Designing a minibinder against flatworm ribosomal protein L33

The target was mitochondrial 39S ribosomal protein L33 from Platyhelminthes.

Target sequence: MSSPASSRGLVKIVLVLMESLSGSGHCIHGFRCKTQTTPKEVIAFDPLIQQNVIYREKKKIKTLHKTH

Starting binder: SSPEEERRIERLFDMAQDIYLILKGNGARENPPLEFDSLEDFYRFLASLAIKYLGNPELIPISPADRRAIEARMAYLDSVFSQ

Here is the predicted structure of the unmutated complex.
């Protein structure tokens, strides 16, 4: 974003947890632009069912080591 | 901020994220930052990750098809951010 260093924070990217919509329970890390108001969706491979499926943002990750 | 530029940024973002998803699907185990302040910073992180795993095939197995997919995306994104 050179001369567009004028990006007014439009291109801030945040880490999110994404869950397979297959119902398998598989989750992956993904990213989205911070200004995006809708949950992010991507197509990725779900190894639990061995198929490419839609993953949808479940939550924004605020820390990497919050759970046991 | 034009709709065309926002769409271009979205395409570049999606292309960069594909690199990450391919690496993770092949077993890359890297803890990314919680956020990036620019698309270029995002790409630079992904490019360094890709160089690490593509240059050290003993770390994780990456199929020829996935290697080509990563390299193609990097070639394009390098041209966008190379200056």
């Amino acid at each position: 974003m050179s001369s567009p260093a004028s990006s007014r924070g439009l291109v801030k990217i945040v880490l999110v947890l994404m869950e397979s919509l297959s119902g398998s329970g598989h989750c992956i890390h993904g990213f989205r632009c911070k200004t995006q108001t809708t949950p992010k969706e991507v197509i990725a491979f779900d190894p639990l069912i061995q198929q490419n499926v839609i993953y949808r943002e479940k939550k924004k990750i605020k820390t990497l080591h919050k759970t046991h | 901020s034009s709709p065309e530029e926002e769409r271009r940024i979205e395409r570049l973002f999606d292309m960069a994220q594909d690199i990450y998803l391919i690496l993770k699907g092949n077993g890359a185990r890297e803890n990314p930052p919680l956020e990036f302040d620019s698309l270029e910073d995002f790409y630079r992180f992904l490019a360094s990750l890709a160089i690490k795993y593509l240059g050290n095939p003993e770390l994780i197995p990456i199929s020829p098809a996935d290697r080509r997919a990563i390299e193609a995306r990097m070639a394009y994104l390098d041209s966008v951010f190379s200056q």

Every structure and outcome described here was predicted by a model, and none was measured in an experiment.

The first mutant changed the binder's Glu35 to Asp, at a loop position that rested against the target's Val14. The prediction was that it would bind worse than the starting design. The model could not place it on the target reliably, so no contacts were available to explain the drop.

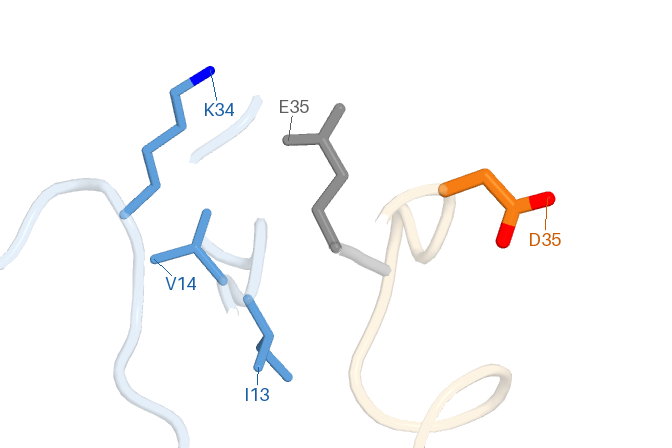
Glu35 to Asp, overlaid on the earlier pose, with the old side chain in gray, the new one in orange and the target's Ile13, Val14 and Lys34 in blue. Each close-up shows one of several predicted models, with close polar atoms joined by dashes; the text goes by what most predictions agree on, which may be fewer bonds.

Lys24 to Ile replaced a residue in the binder's first helix that had no stable contact with the target. By the model's reckoning, this was a stronger binder than the starting design. The isoleucine met the target's Ile28, probably offering that nonpolar side chain a better partner than a flexible, charged lysine. This mutant became the best design so far.

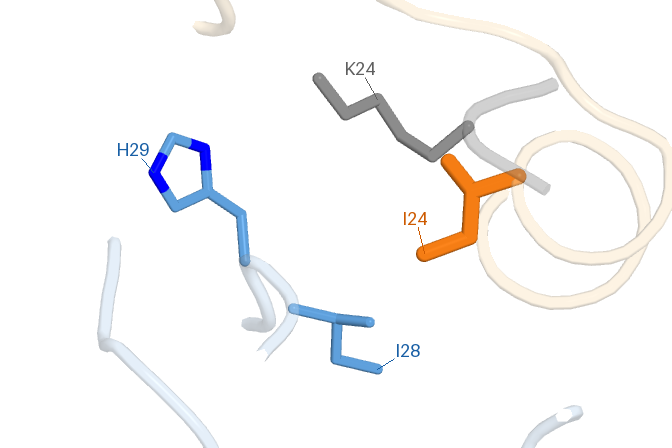
Lys24 to Ile, with the target's Ile28 and His29.

In the same helix, Gln17 to Val replaced a residue that lay against the target's Phe31 and hydrogen-bonded to its backbone. The edit yielded a binder predicted to grip less firmly than the best design so far. Valine made no lasting contact, the binder shifted, and its links to the target's Ile28, Thr63 and Lys12 were lost. The position likely needed glutamine's amide, since a hydrocarbon side chain cannot make that hydrogen bond.

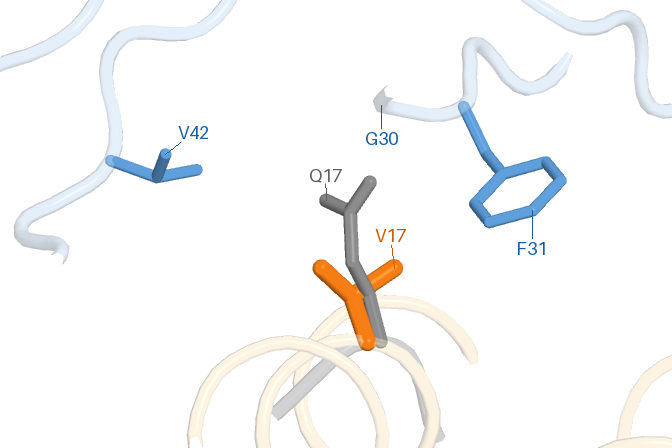
Gln17 to Val, with the target's Gly30, Phe31 and Val42.

Ser1 to Val came with Pro33 to Phe. Ser1, at the binder's tip, had no regular partner, while Pro33, in the loop, grazed the target's Leu15 and Phe31. With both edits in place, the binder was expected to hold far more loosely. No dependable binding arrangement emerged. Proline's rigid ring may have shaped the loop, but neither edit was tried alone.

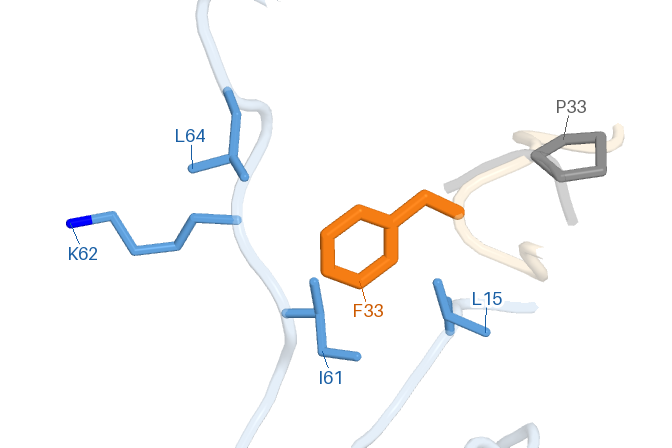
Pro33 to Phe, overlaid on the earlier pose, with the target's Leu15, Ile61, Lys62 and Leu64.

The next mutant combined Ile9 to Asn in the first helix with Pro32 to Ile in the loop. Ile9 had touched the target's Val11, and Pro32 the target's Leu15 and Phe31. Predicted affinity declined from the best design so far. The new isoleucine kept proline's partners and added the target's His29, but the asparagine only brushed Val11. Weakening that nonpolar contact, or loosening the loop, may have outweighed the gain.

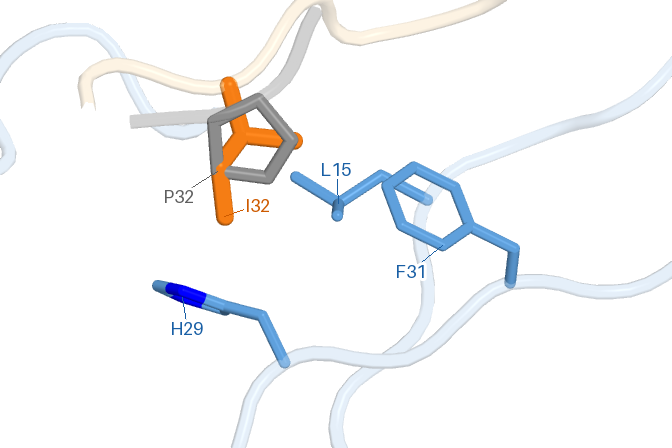
Pro32 to Ile, with the target's Leu15, His29 and Phe31.

Ile9 to Trp and Gly25 to Tyr both enlarged residues in the first helix, one touching the target's Val11 and the other skimming its Phe45. Against the best design so far, the pair lost on computed affinity. Tryptophan met the target's Arg8 and Cys33 instead, while tyrosine still only skimmed Phe45. The binder moved, losing contacts with the target's Arg32, Lys40 and Val42, perhaps to accommodate the added bulk.

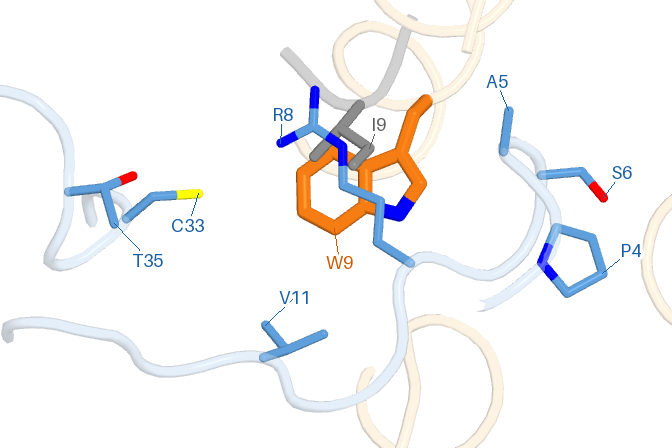
Ile9 to Trp, with target residues including Arg8, Val11 and Cys33.

Ile24 to Thr altered the binder's contact with the target's Ile28, and Phe81 to Gly changed a third-helix residue with no consistent target partner. Given these edits, the binder was predicted to bind far worse. Threonine lost hold of Ile28, which the binder's Leu21 picked up in a shifted pose. Both the lost nonpolar contact and glycine's tendency to weaken helices could have contributed.

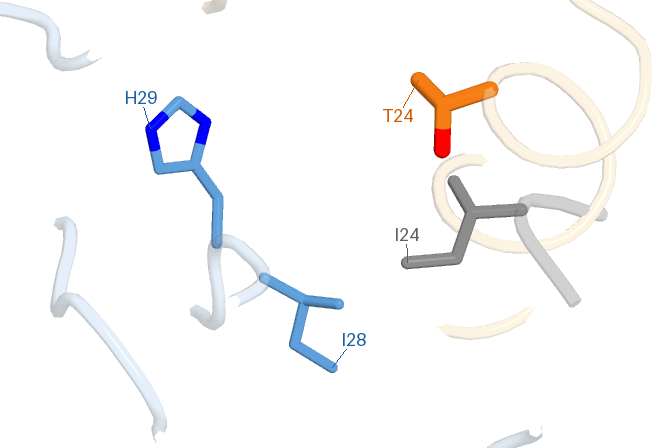
Ile24 to Thr, with the target's Ile28 and His29.

Leu21 to Tyr put an aromatic ring where the first helix leaned on the target's Val42. The model rated it a weaker binder than the best design so far. Tyrosine kept Val42 and also reached the target's Ile28, while the binder's Leu34 lost the target's Thr63. Leucine's shape may simply have fitted better, though the contacts gave no clear explanation.

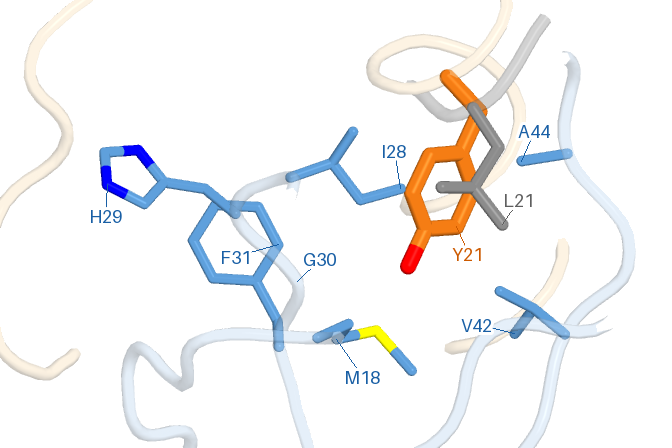
Leu21 to Tyr, with target residues including Ile28, Val42 and Ala44.

In the second helix, Leu39 to Trp replaced a side chain that sat against the target's Val11. The result was a binder whose modelled grip was less firm. Tryptophan made only glancing contact with the target's Ser7, Val11 and Ile13, although the binder's Leu34 gained the target's Ile61. The broad, rigid ring probably settled less well here than a medium-sized aliphatic chain.

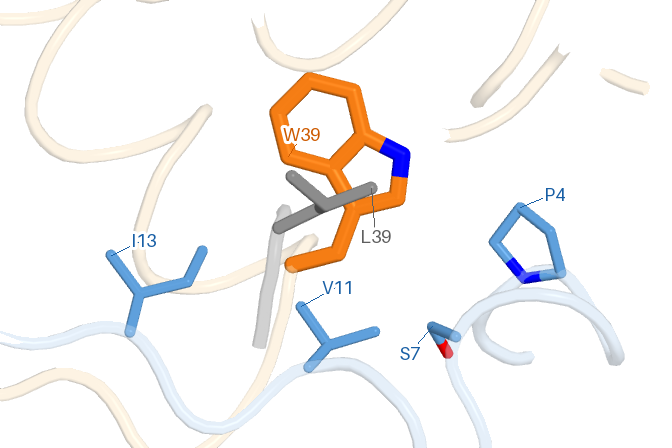
Leu39 to Trp, with the target's Pro4, Ser7, Val11 and Ile13.

Leu34 to Asp was paired with Ala72 to Glu. In the loop, Leu34 shared a backbone hydrogen bond with the target's Leu15 and touched its Thr63, whereas Ala72, in the third helix, had no stable target contact. Once edited, the binder was predicted to bind more loosely. Aspartate kept the backbone bond and lay against the target's Lys62 instead of Thr63, while the binder's Phe13 lost the target's Cys33. A charge may have been a poor substitute for leucine's nonpolar surface, though either edit could have been responsible.

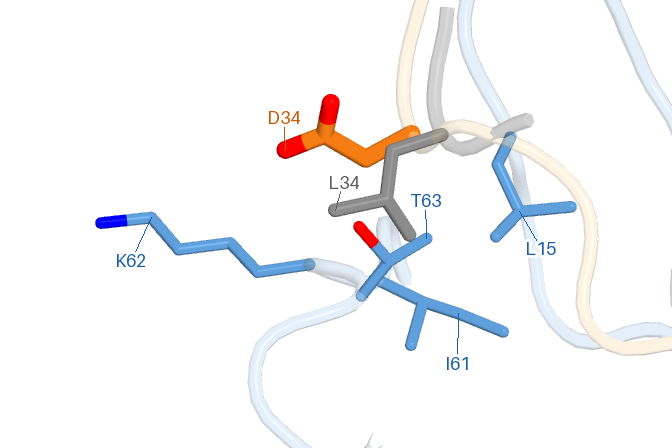
Leu34 to Asp, with the target's Leu15, Ile61, Lys62 and Thr63.

Another mutant changed the binder's Phe13 to Leu and its Phe45 to Trp. From the first helix, Phe13 had touched the target's Ile13, Phe31, Arg32 and Cys33, while the second-helix phenylalanine had no regular target partner. Predicted affinity improved over the best design so far, and both edits were carried forward. Leucine kept only the target's Ile13 and Arg32, but tryptophan reached its Phe31, and the loop gained a contact with its Ile61 and a salt bridge to its Lys34. Shrinking one side chain may have made room for enlarging the other.

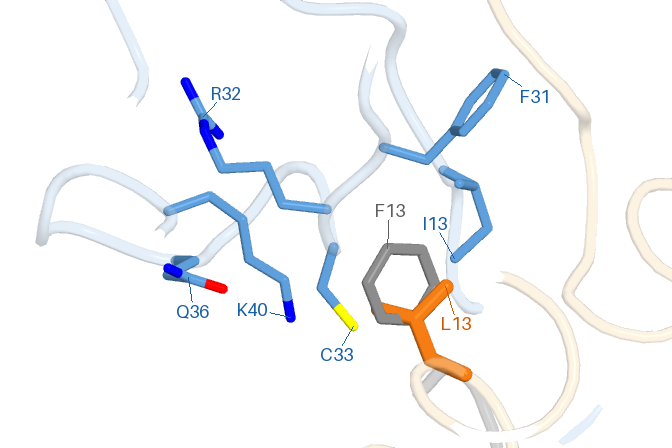
Phe13 to Leu, with target residues including Ile13, Phe31, Arg32 and Cys33.

Ser38 to Glu changed a loop residue lying against the target's Gly9, and Leu46 to Ala trimmed a second-helix residue with no lasting target contact. Against the best design so far, this mutant won on computed affinity, and both edits were kept. Glutamate only grazed the target's Val11 and Ile13. The binder's Tyr20 gained a hydrogen bond to the backbone of the target's His29, while the salt bridge to the target's Lys34 disappeared. A subtle resettling may have helped, but neither edit could be credited alone.

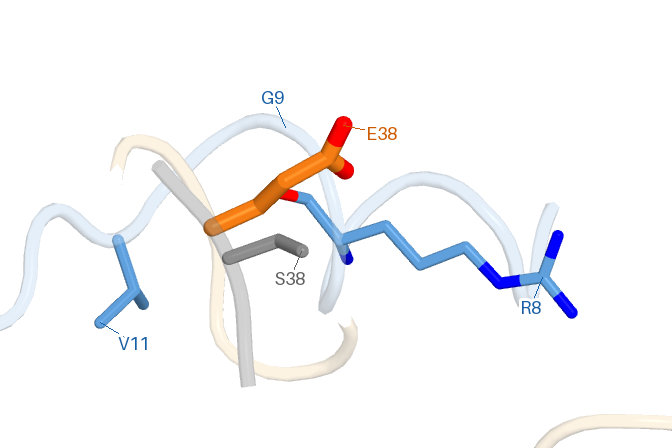
Ser38 to Glu, with the target's Arg8, Gly9 and Val11.

Phe36 to Met replaced a loop residue that nestled against the target's Ile13 and Phe31 and shared a backbone hydrogen bond with the former. With this edit, the binder was expected to bind far worse. Methionine kept Phe31 but traded Ile13 for the target's Leu15 and Lys62. The binder shifted, and its Gln17 and Tyr20 no longer lay against Phe31. The aromatic ring had likely held the loop in register with the target's strand.

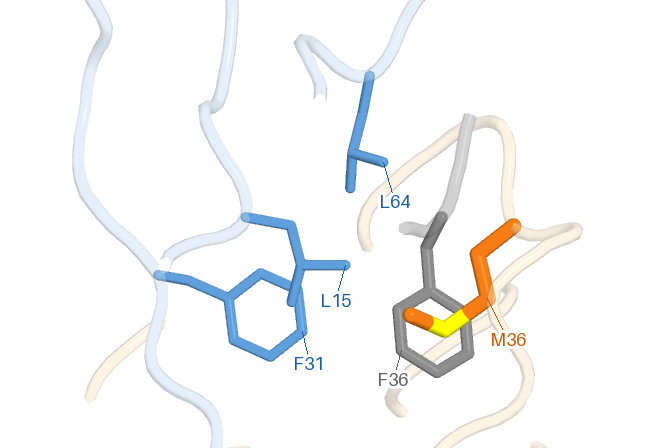
Phe36 to Met, with the old binder overlaid on the new pose beside the target's Leu15, Phe31 and Leu64.

Leu39 to Ala shortened a second-helix residue that by now only brushed the target's Ser7, Val11 and Ile13. By the model's estimate, it was a much weaker binder than the best design so far. Alanine still skimmed the latter two, but the binder's Phe42 lost the target's Ile13, and its Tyr20 lost the bond to the target's His29. Since tryptophan had also fared poorly, leucine was probably well sized to support its neighbors.

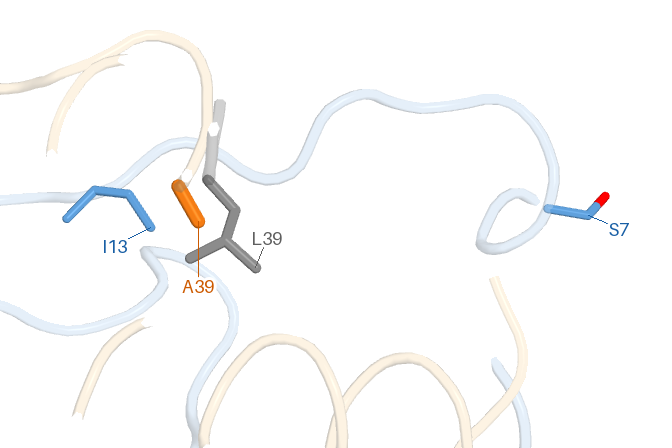
Leu39 to Ala, with the target's Ser7 and Ile13.

Leu21 to Asn was combined with Glu38 to Ser. Leu21 now touched the target's Val42 and Ala44, and Glu38 lightly met the target's Val11 and Ile13. The pair yielded a binder predicted to grip far less firmly. Asparagine found no stable partner, serine made only faint contacts, and the binder's Trp45 lost the target's Phe31, which the binder's Leu13 picked up. A polar residue likely suited leucine's nonpolar patch poorly, though the serine may have shared the blame.

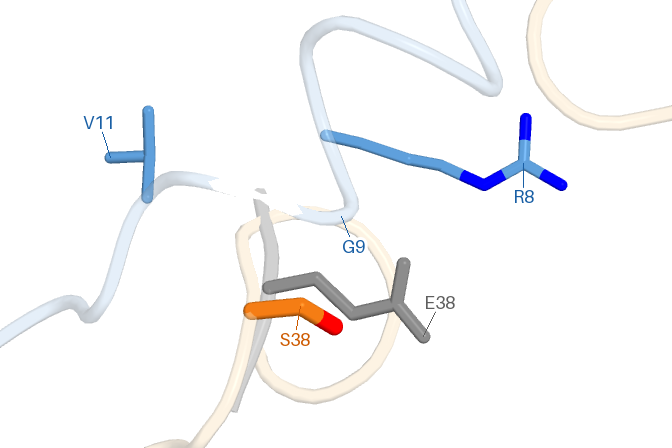
Glu38 to Ser, with the target's Arg8, Gly9 and Val11.

Phe42 to Arg put a charge where the second helix pressed against the target's Ile13 and Phe31. Once it was made, modelled binding was far looser. Arginine kept only Phe31, the pose changed, and the hydrogen bonds to the backbones of the target's Leu15 and His29 were lost. This hydrophobic surface probably offered little to offset the cost of burying a charge.

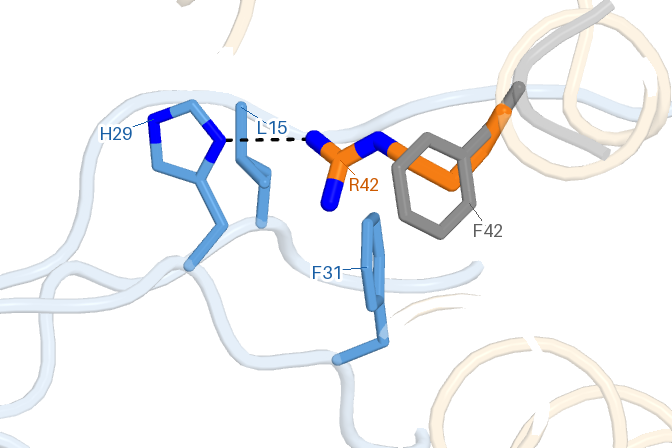
Phe42 to Arg, with the old binder overlaid on the new pose beside the target's Leu15, His29 and Phe31.

Glu5 to Asp shortened a first-helix residue with no consistent target contact. Predicted affinity stayed about level with the best design so far, and the edit was not kept. Aspartate just reached the target's Met1, and the binder's Glu35 gained a salt bridge to the target's Lys12. Exchanging similar acids at the edge of the interface apparently mattered little.

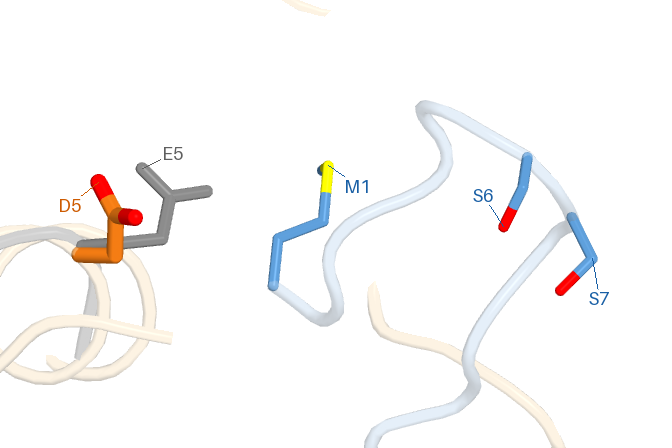
Glu5 to Asp, with the target's Met1, Ser6 and Ser7.

Leu21 to Phe was tried with Glu38 to Ser, again altering the contact with the target's Val42 and Ala44 and the light touch on its Val11 and Ile13. Against the best design so far, the mutant lost on predicted affinity. Phenylalanine traded the target's Ala44 for its Ile28, and serine kept the same faint contacts. The salt bridge to the target's Lys34 returned, but the bond to its His29 went. As with tyrosine, a ring may have fitted less neatly than leucine, although its effect was not isolated.

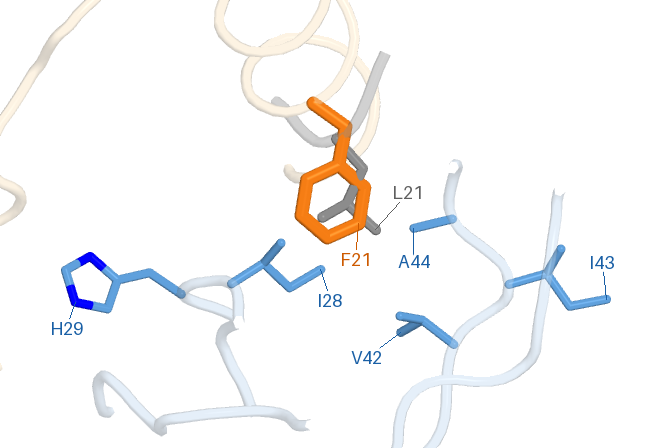
Leu21 to Phe, with target residues including Ile28, Val42 and Ala44.

Gln17 to Phe and Leu21 to Trp placed two rings a helical turn apart, where the old residues had bonded to the target's Phe31 backbone and touched its Val42 and Ala44. Given both, the binder was predicted to bind far worse. The model found no convincing placement, so crowding and a missing hydrogen bond remained only plausible causes.

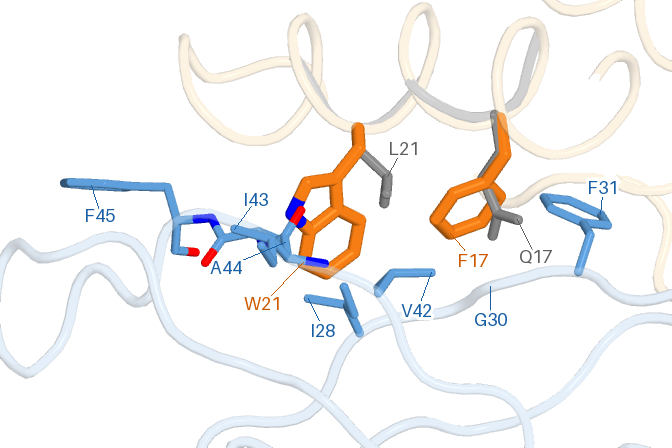
Gln17 to Phe and Leu21 to Trp, overlaid on the earlier pose, with target residues including Phe31, Val42 and Ala44.

The best design overall carried Phe13 to Leu, Lys24 to Ile, Ser38 to Glu, Phe45 to Trp and Leu46 to Ala. It was predicted to bind far better than the start, with a confidently modelled interface.

Final binder: SSPEEERRIERLLDMAQDIYLILIGNGARENPPLEFDELEDFYRWAASLAIKYLGNPELIPISPADRRAIEARMAYLDSVFSQ

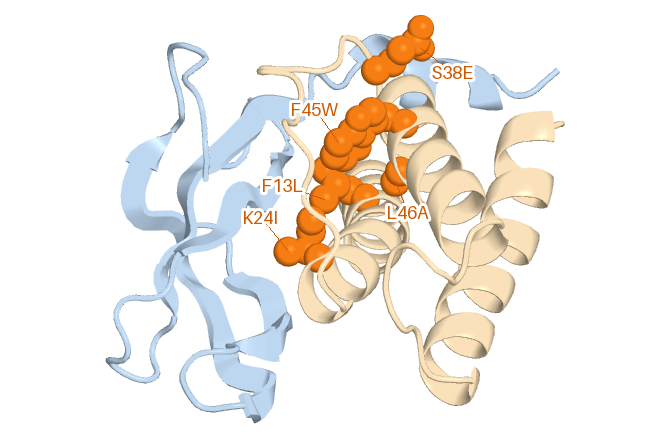
The whole final complex, with the target in pale blue, the binder in pale orange and the side chains that differ from the start as orange spheres.

The predictions favored a binder that covered the target's Ile13 and Phe31 with hydrophobic side chains: phenylalanines at binder positions 36 and 42, joined by Leu13 and Trp45 as a pair. They also favored medium-sized aliphatic residues around that core, with Leu21 against the target's Val42 and Ala44, Leu34 along the target's Ile61 to Leu64, and Leu39 in support. Isoleucine was preferred at binder position 24, although its contact with the target's Ile28 did not persist in the final model.

Polar contacts framed this surface. The binder's Leu34 and Phe36 paired backbones with the target's Leu15 and Ile13, its Gln17 and Tyr20 bonded to the target's backbone at Phe31 and His29, and its Asp14 and Asp37 formed salt bridges with the target's Lys40 and Lys12.

On the binder, the predictions argued against giving up the amide at 17, replacing the rings at 36 and 42 with flexible or charged chains, shortening Glu35, or departing from leucine's size and character at 21 and 39. Less certainly, since those edits came in pairs, they favored keeping Ile9 and the loop's Pro32, Pro33 and Leu34.